Editing a nanobody against a putative flavin-nucleotide-binding protein

The target is a putative flavin-nucleotide-binding protein from bacteria: MRKMTETEINELVKNSNWATICTVTPDGLPYAIEATYFIDGKYIGFMINPRGRTMQNLKHNPNLILKITQASGDLSKWAGVSLFGTGQNITDSDAIRKGWELLGEVMNTDYTTVTEKCNNTEQRSPYLKCTISQITGRSS

The starting nanobody is: EVKLVESGGGLVQPGGSLRLSCAASGSSITWPSKGWYRQTPGKQRDLVADIDFLDYIEYGDSVKGRFTISRDNTKNTVYLQMNSLKPEDTAVYYCYGRETSTITYWGQGTQVTVSS

A model of the two together, with the target as the first chain:
Amino acid sequence: MRKMTETEINELVKNSNWATICTVTPDGLPYAIEATYFIDGKYIGFMINPRGRTMQNLKHNPNLILKITQASGDLSKWAGVSLFGTGQNITDSDAIRKGWELLGEVMNTDYTTVTEKCNNTEQRSPYLKCTISQITGRSS
Amino acid sequence: EVKLVESGGGLVQPGGSLRLSCAASGSSITWPSKGWYRQTPGKQRDLVADIDFLDYIEYGDSVKGRFTISRDNTKNTVYLQMNSLKPEDTAVYYCYGRETSTITYWGQGTQVTVSS
């Protein structure tokens, strides 16, 4: 196994769109879910359940890891990237609308009718914006 | 130990061009972002250009359209192509690499002087 280059990490992150979101519960325990992500400028974004455990964890402790992995069917080729940073629930209506558009591009689905300004308060906003401050990667 | 070494600074006439290079030595560190700041005497450092690990690029407002940041992963080197240089571009240019939110490596700086 070896360390990945920045180019290899870039390519994996841009071509996967599927990550494990790892957060810390208020009791200090690990918690994880899987979700489709999109890239929003320098941020990694998700549209997830605003009342779910992940968003609750991040209000208490904003630190997270995004784990992105790939493996061939026979496991002879594999790569794993860890993106360390913080997550924030975004309540700005224009940003939420952009988030839905970006996810729509990833999923090939039109989400524009889902978003209204009045419905995108902190309690109802699905947009998790991740700011990445450290990157690592390993591969076969 | 990580070291950043700038080169390519110098004296140039208005309207001219320079290419700065910043070579990282010591290891193949992967960084979330890297780029250039500049500083004139008596002023704070200003962002010139930043490139992140996803190839998202930010430029300072005063250099957009004239400066281009790029990188060569085979040489662990970041470049700043400076075209259409103006006297107000005169400054010490510092390259940097951000390893974490709290750890930033800086070069020693290279002087760029734009005057006739």

All structures and binding effects here are computed rather than measured, and they may be mistaken.

The first variant combines p.Lys34Ser, p.Leu54Phe and p.Asp55Glu (numbering is sequential along each chain). In CDR1, Lys34 forms a salt bridge with target Glu6. In CDR2, Leu54 lies against target Val13, Lys14 and Ile39, while Asp55 hydrogen-bonds to target Asn10 and pairs with Lys14. The variant is predicted to bind far more weakly and cannot be placed reliably. A lost charge pair or crowding by the larger side chains could be responsible.

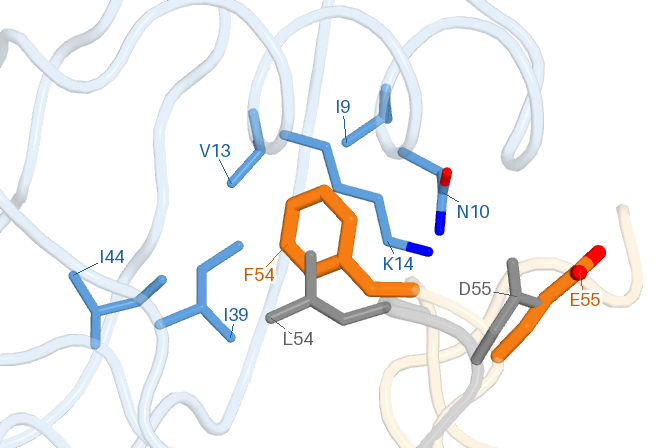
The edits p.Leu54Phe and p.Asp55Glu are laid onto the earlier pose near target Asn10, Val13, Lys14 and Ile39, with old side chains gray, new ones orange and target residues blue. Throughout, dashed lines are the polar contacts of just the one model drawn; the text follows the consensus of the predictions, so the two can differ.

Next is p.Thr30Ile, at a CDR1 threonine resting against target Glu6, Ile9 and Ile135. The edit is predicted to be neutral, and the parent sequence stays unchanged. Isoleucine meets the same residues, so extra hydrophobicity alone seems to add little.

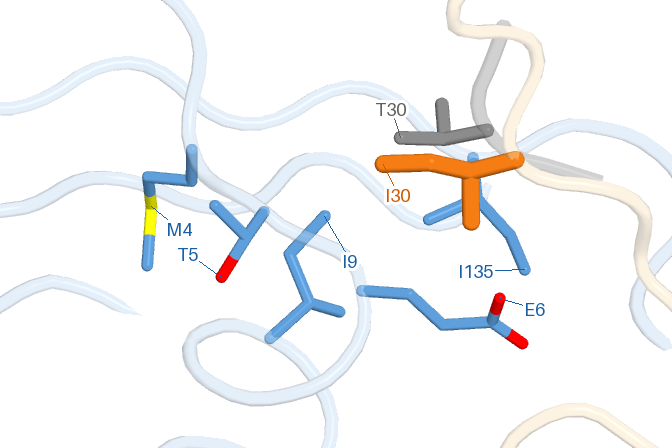
The edit p.Thr30Ile is shown with target Glu6, Ile9 and Ile135.

The same p.Thr30Ile now comes with p.Ile57Pro and p.Ser101Ala. Ile57 in CDR2 has no lasting contact, and Ser101 in CDR3 only grazes target Ser133. This variant comes out ahead in the prediction and becomes the parent sequence. Ile30 additionally reaches target Thr5, and binder Asp52 meets target Lys42, although binder Asn73 loses its hydrogen bond to target Thr7. Pro57 and Ala101 gain no contacts. Proline might stiffen CDR2, but no single edit can take the credit.

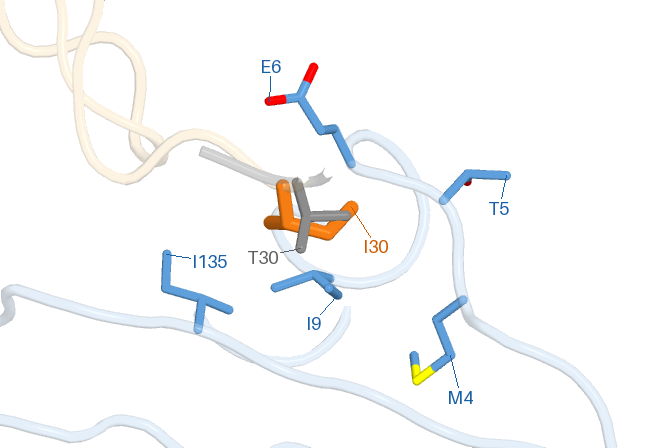
Target Thr5, Glu6, Ile9 and Ile135 are drawn around p.Thr30Ile.

With p.Leu54Arg, a long cationic side chain replaces the leucine touching target Val13, Lys14 and Ile39. The result is a much poorer predicted binder, with no dependable placement. Arginine probably suits neither the hydrophobic patch nor the lysine beside it.

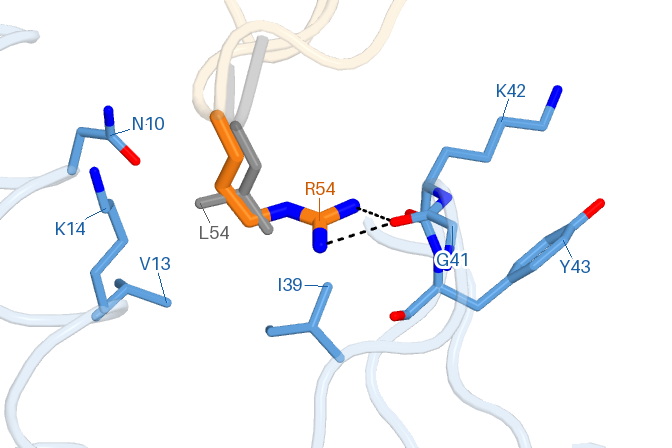
The edit p.Leu54Arg appears beside target Val13, Lys14, Ile39 and Lys42.

The edit p.Asp52Glu lengthens the CDR2 acid lying against target Lys42. Predicted binding is essentially unchanged, and aspartate stays. Glutamate keeps that contact, while gains and losses elsewhere in CDR1 and CDR2 may cancel out.

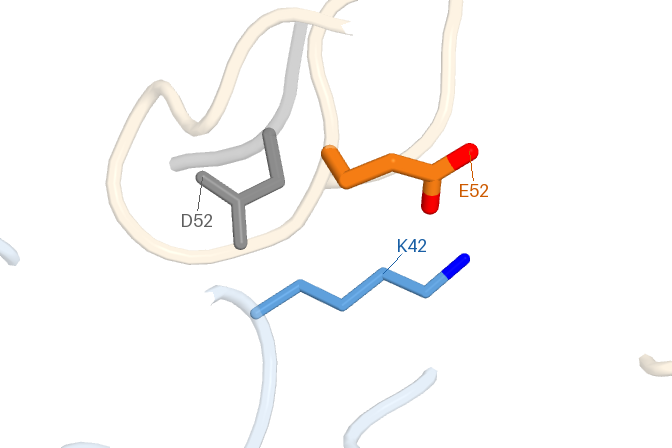
Target Lys42 is shown with p.Asp52Glu.

In CDR1, p.Ser28Trp replaces a serine that just brushes target Lys3. It is predicted to be strongly deleterious, and the binding orientation becomes uncertain. So light a contact hardly explains this, though the bulky indole may disturb the loop.

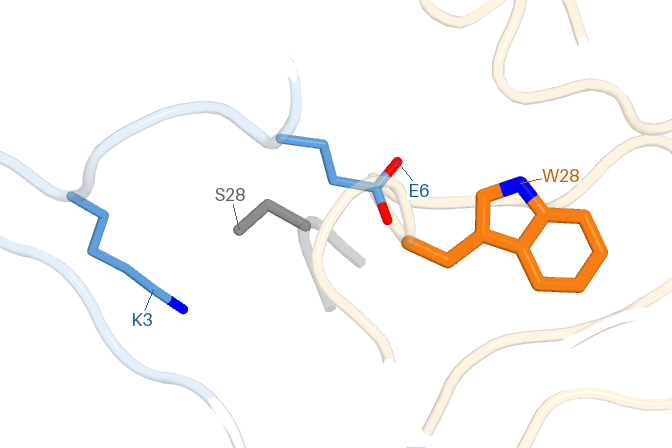
The edit p.Ser28Trp is laid onto the earlier pose near target Lys3 and Glu6.

At the same serine, p.Ser28Glu puts a negative charge near target Lys3. This variant comes out behind in the prediction. Glutamate still only skims the lysine and forms no salt bridge. The contacts leave the loss unexplained, but both substitutions fit a preference for a small residue here.

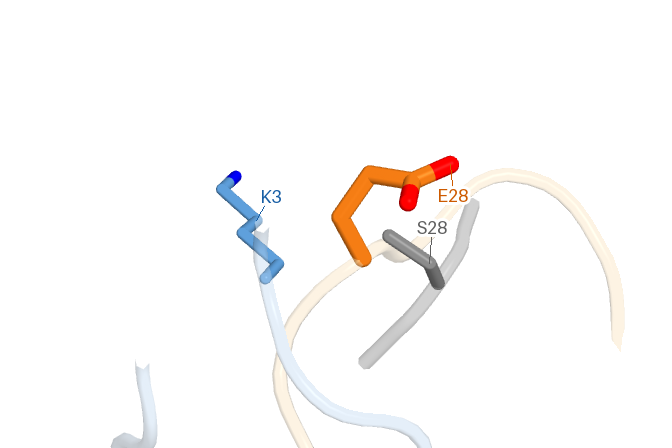
The edit p.Ser28Glu is shown with target Lys3.

Then p.Pro32Ile changes the CDR1 proline that sits on the target strand at Ser133, Gln134 and Ile135. The variant is predicted to bind more tightly and becomes the parent sequence. Isoleucine touches the same residues, so it may cover them more snugly, or removing proline may let the loop settle better.

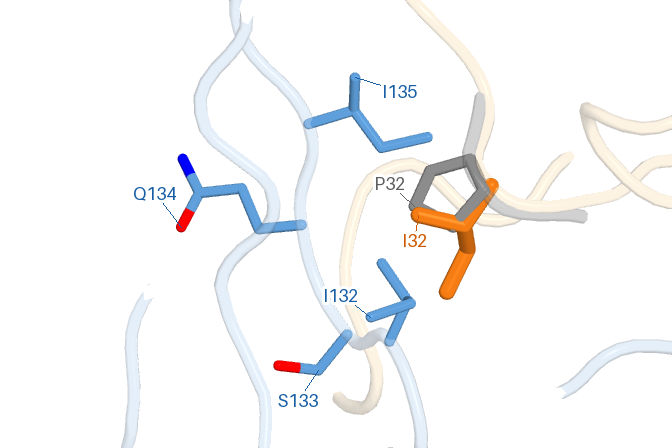
Target Ile132, Ser133, Gln134 and Ile135 are drawn beside p.Pro32Ile.

In CDR3, p.Thr102Asp alters a residue with no persistent target contact. The prediction is level with the parent sequence, which keeps threonine. Aspartate finds no partner either, and its charge presumably stays in solvent.

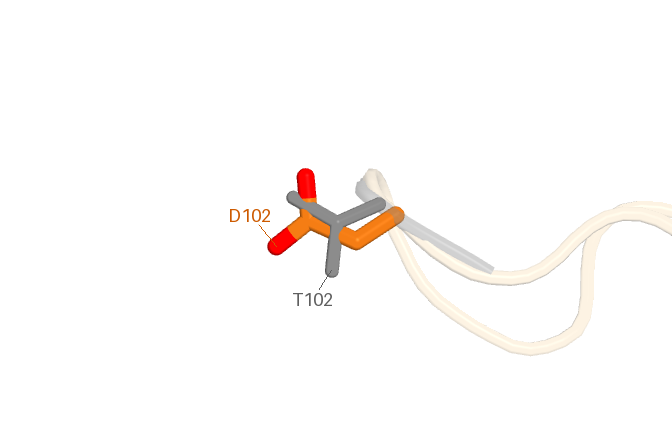
The edit p.Thr102Asp is shown with no target residue close enough to draw.

The next variant carries p.Ile30Val, p.Ile32Leu and p.Tyr56Leu. Ile30 touches target Thr5, Glu6, Ile9 and Ile135, Ile32 covers target Ser133 to Ile135, and Tyr56 in CDR2 lies over the target loop at Gly41 and Lys42. Together the edits fall far behind in the prediction. Val30 loses target Thr5, and Leu32 trades target Gln134 for Ile132. Leu56 keeps its partners, but binder Asp52 and Glu58 no longer pack against target Lys42. Shape seems to matter beyond hydrophobicity, though the effects cannot be separated.

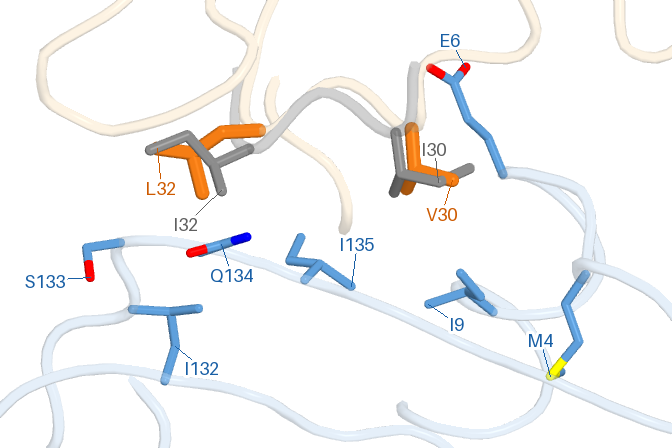
The edits p.Ile30Val and p.Ile32Leu appear with target Glu6, Ile9 and Ile132 to Ile135.

Adjacent CDR2 residues change in p.Asp52Ser, p.Phe53Gly and p.Leu54Tyr. Asp52 touches target Lys42, Phe53 nestles among target Val13, Leu83, Ile132 and Ile135, and Leu54 covers target Val13, Lys14 and Ile39. The backbones of the last two also hydrogen-bond to target Asn10 and Lys14, respectively. Much weaker binding is predicted, with no trustworthy model of the complex. Losing the phenyl ring is a plausible cause, as is crowding by tyrosine.

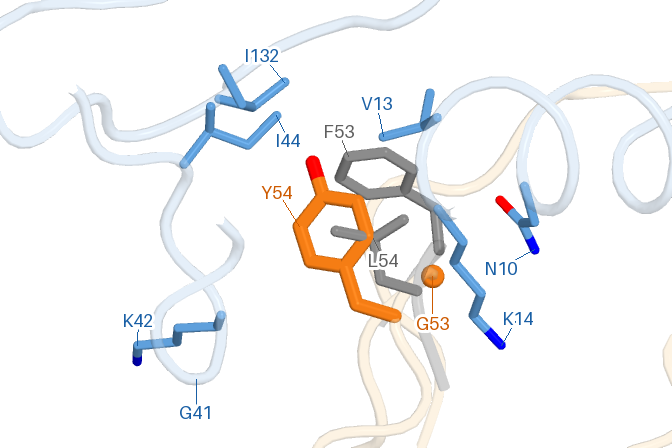
The edits p.Leu54Tyr and p.Phe53Gly are shown near target Asn10, Val13, Lys14 and Ile132.

Another variant joins p.Leu54Ala, p.Asp55Asn and p.Thr100Ser. These affect the leucine on target Val13 and Ile39, the aspartate bonded to target Asn10 and Lys14, and a CDR3 threonine against target Gln134. It is a far poorer predicted binder, and its position on the target is unresolved. Alanine offers less hydrophobic surface and asparagine cannot form a salt bridge, so both may contribute.

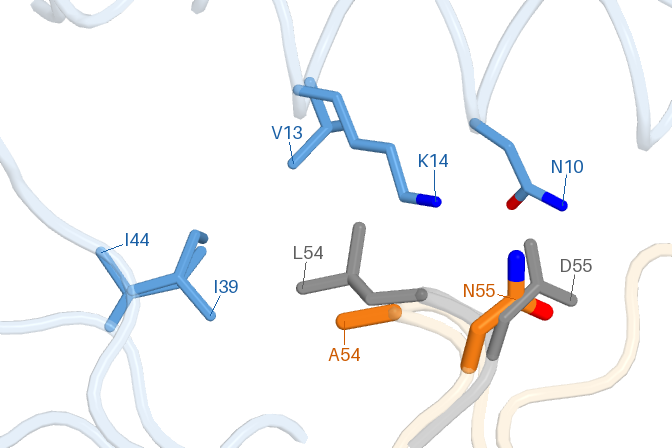
Target Asn10, Val13, Lys14 and Ile39 are drawn with p.Leu54Ala and p.Asp55Asn.

On its own, p.Asp52Ser shortens and neutralizes the side chain against target Lys42. The edit is predicted to be beneficial and enters the parent sequence. Serine hardly reaches the lysine, while binder Leu54 shifts its packing from target Lys14 to Lys42. Neither acid at position 52 shows a salt bridge, so serine may spare the cost of partly burying a charge and give Leu54 room. The earlier combined loss therefore probably owes more to the edits at 53 and 54.

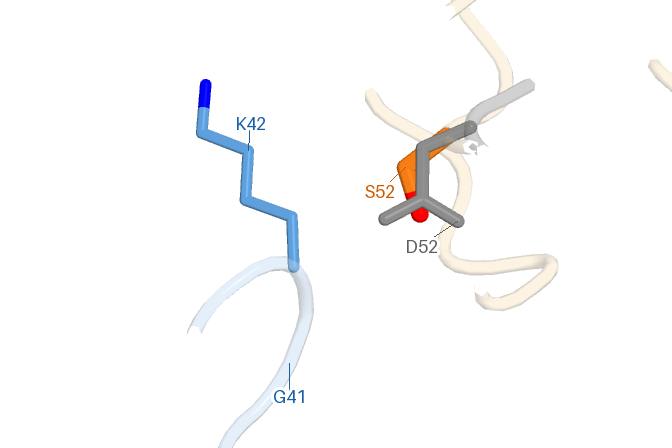
The edit p.Asp52Ser appears beside target Gly41 and Lys42.

With p.Leu54Asp, an acid replaces the leucine now touching target Val13, Ile39 and Lys42. This is predicted to be severely deleterious. Aspartate makes only glancing contacts, even with target Lys14 and Lys42, and binder Phe53 loses target Leu83. Despite the flanking lysines, this spot appears to need hydrophobic packing.

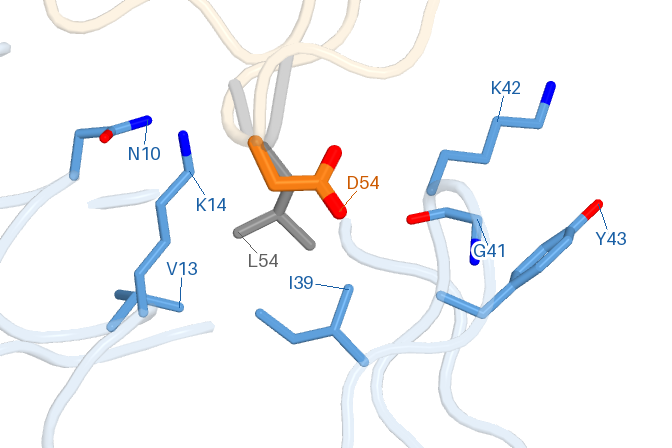
The edit p.Leu54Asp is shown among target Val13, Lys14, Ile39 and Lys42.

Next come p.Ile29Thr, p.Ser52Gly and p.Thr100Pro together. Ile29 and Ser52 lightly touch target Glu6 and Lys42, respectively, and Thr100 rests on target Gln134. The variant is predicted to bind more weakly. Pro100 adds target Ser133, but Thr29 and Gly52 hold no stable contacts, and binder Phe53 loses its backbone hydrogen bond to target Asn10. Glycine and proline may reshape their loops, although no edit is isolated.

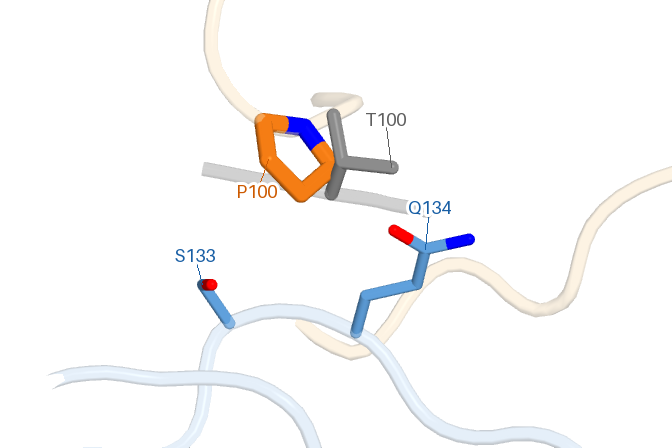
Target Ser133 and Gln134 are drawn with p.Thr100Pro.

The edit p.Ile32Tyr puts an aromatic ring where isoleucine covers target Ser133 to Ile135. It comes out about even in the prediction, so isoleucine remains. Tyrosine keeps target Ser133 and Gln134 but loses Ile135, while binder Phe53 regains target Val13. This strand surface apparently accepts more than one large side chain.

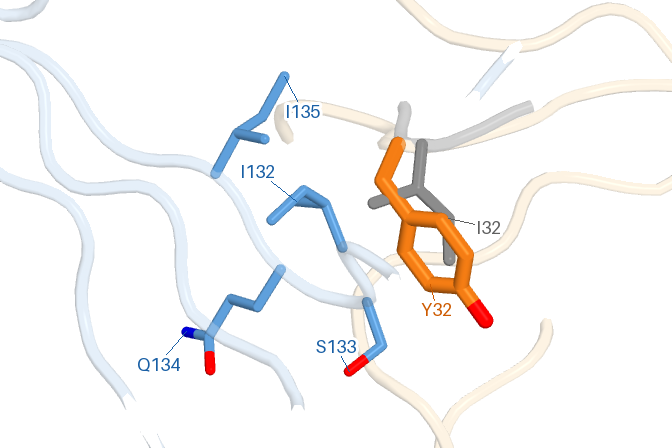
The edit p.Ile32Tyr is shown along target Ile132 to Ile135.

In p.Tyr56Ile, a branched side chain replaces the ring over target Gly41 and Lys42. This makes a poorer predicted binder. Ile56 retains only the glycine, and binder Leu54 and Glu58 also lose their packing against the lysine. The ring may hold that flexible lysine in place, which would also fit the contacts lost in the Leu56 variant.

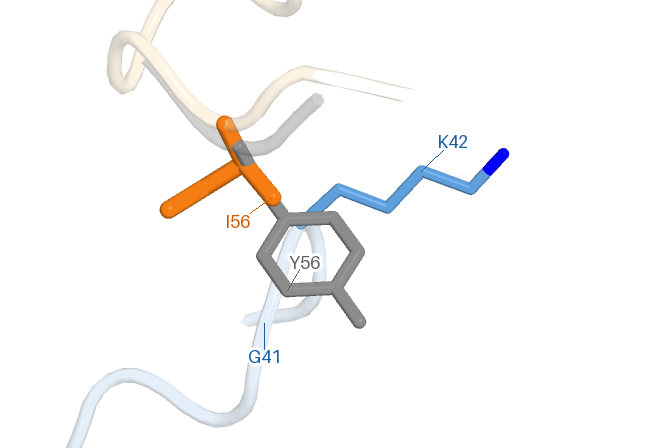
Target Gly41 and Lys42 appear beside p.Tyr56Ile.

The best design carries p.Thr30Ile, p.Pro32Ile, p.Asp52Ser, p.Ile57Pro and p.Ser101Ala. It has a confidently modelled interface and is predicted to bind far more tightly than the starting nanobody.

Its sequence is: EVKLVESGGGLVQPGGSLRLSCAASGSSIIWISKGWYRQTPGKQRDLVADISFLDYPEYGDSVKGRFTISRDNTKNTVYLQMNSLKPEDTAVYYCYGRETATITYWGQGTQVTVSS

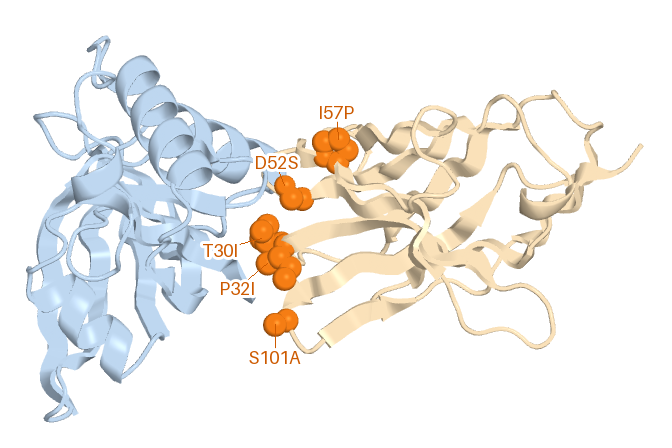
The whole final complex shows the target in pale blue and the binder in pale orange, with side chains that differ from the start as orange spheres.

The predictions favor a binder with a hydrophobic CDR2 tip, with Phe53 against target Leu83, Ile132 and Ile135, and Leu54 against target Val13 and Ile39. Their backbones hydrogen-bond to the target helix at Asn10 and Lys14. Near target Lys42, the binder does best with an aromatic Tyr56 and a small, neutral Ser52. In CDR1, isoleucine or tyrosine at 32 suits the target strand, and isoleucine or threonine serves at 30. CDR3 meets the same strand, with Thr100 on target Gln134 and, in the final model, a backbone hydrogen bond from Ala101 to target Ser133.

Salt bridges surround this core, from binder Lys34 and Arg71 to target Glu6, binder Asp55 to target Lys14, and binder Glu58 to target Lys42. They look worth keeping, though none is tested alone. The predictions argue against either charge at binder position 54, tryptophan or glutamate at 28, and a branched aliphatic residue at 56. A nearby target lysine is not enough to make an added acid favorable.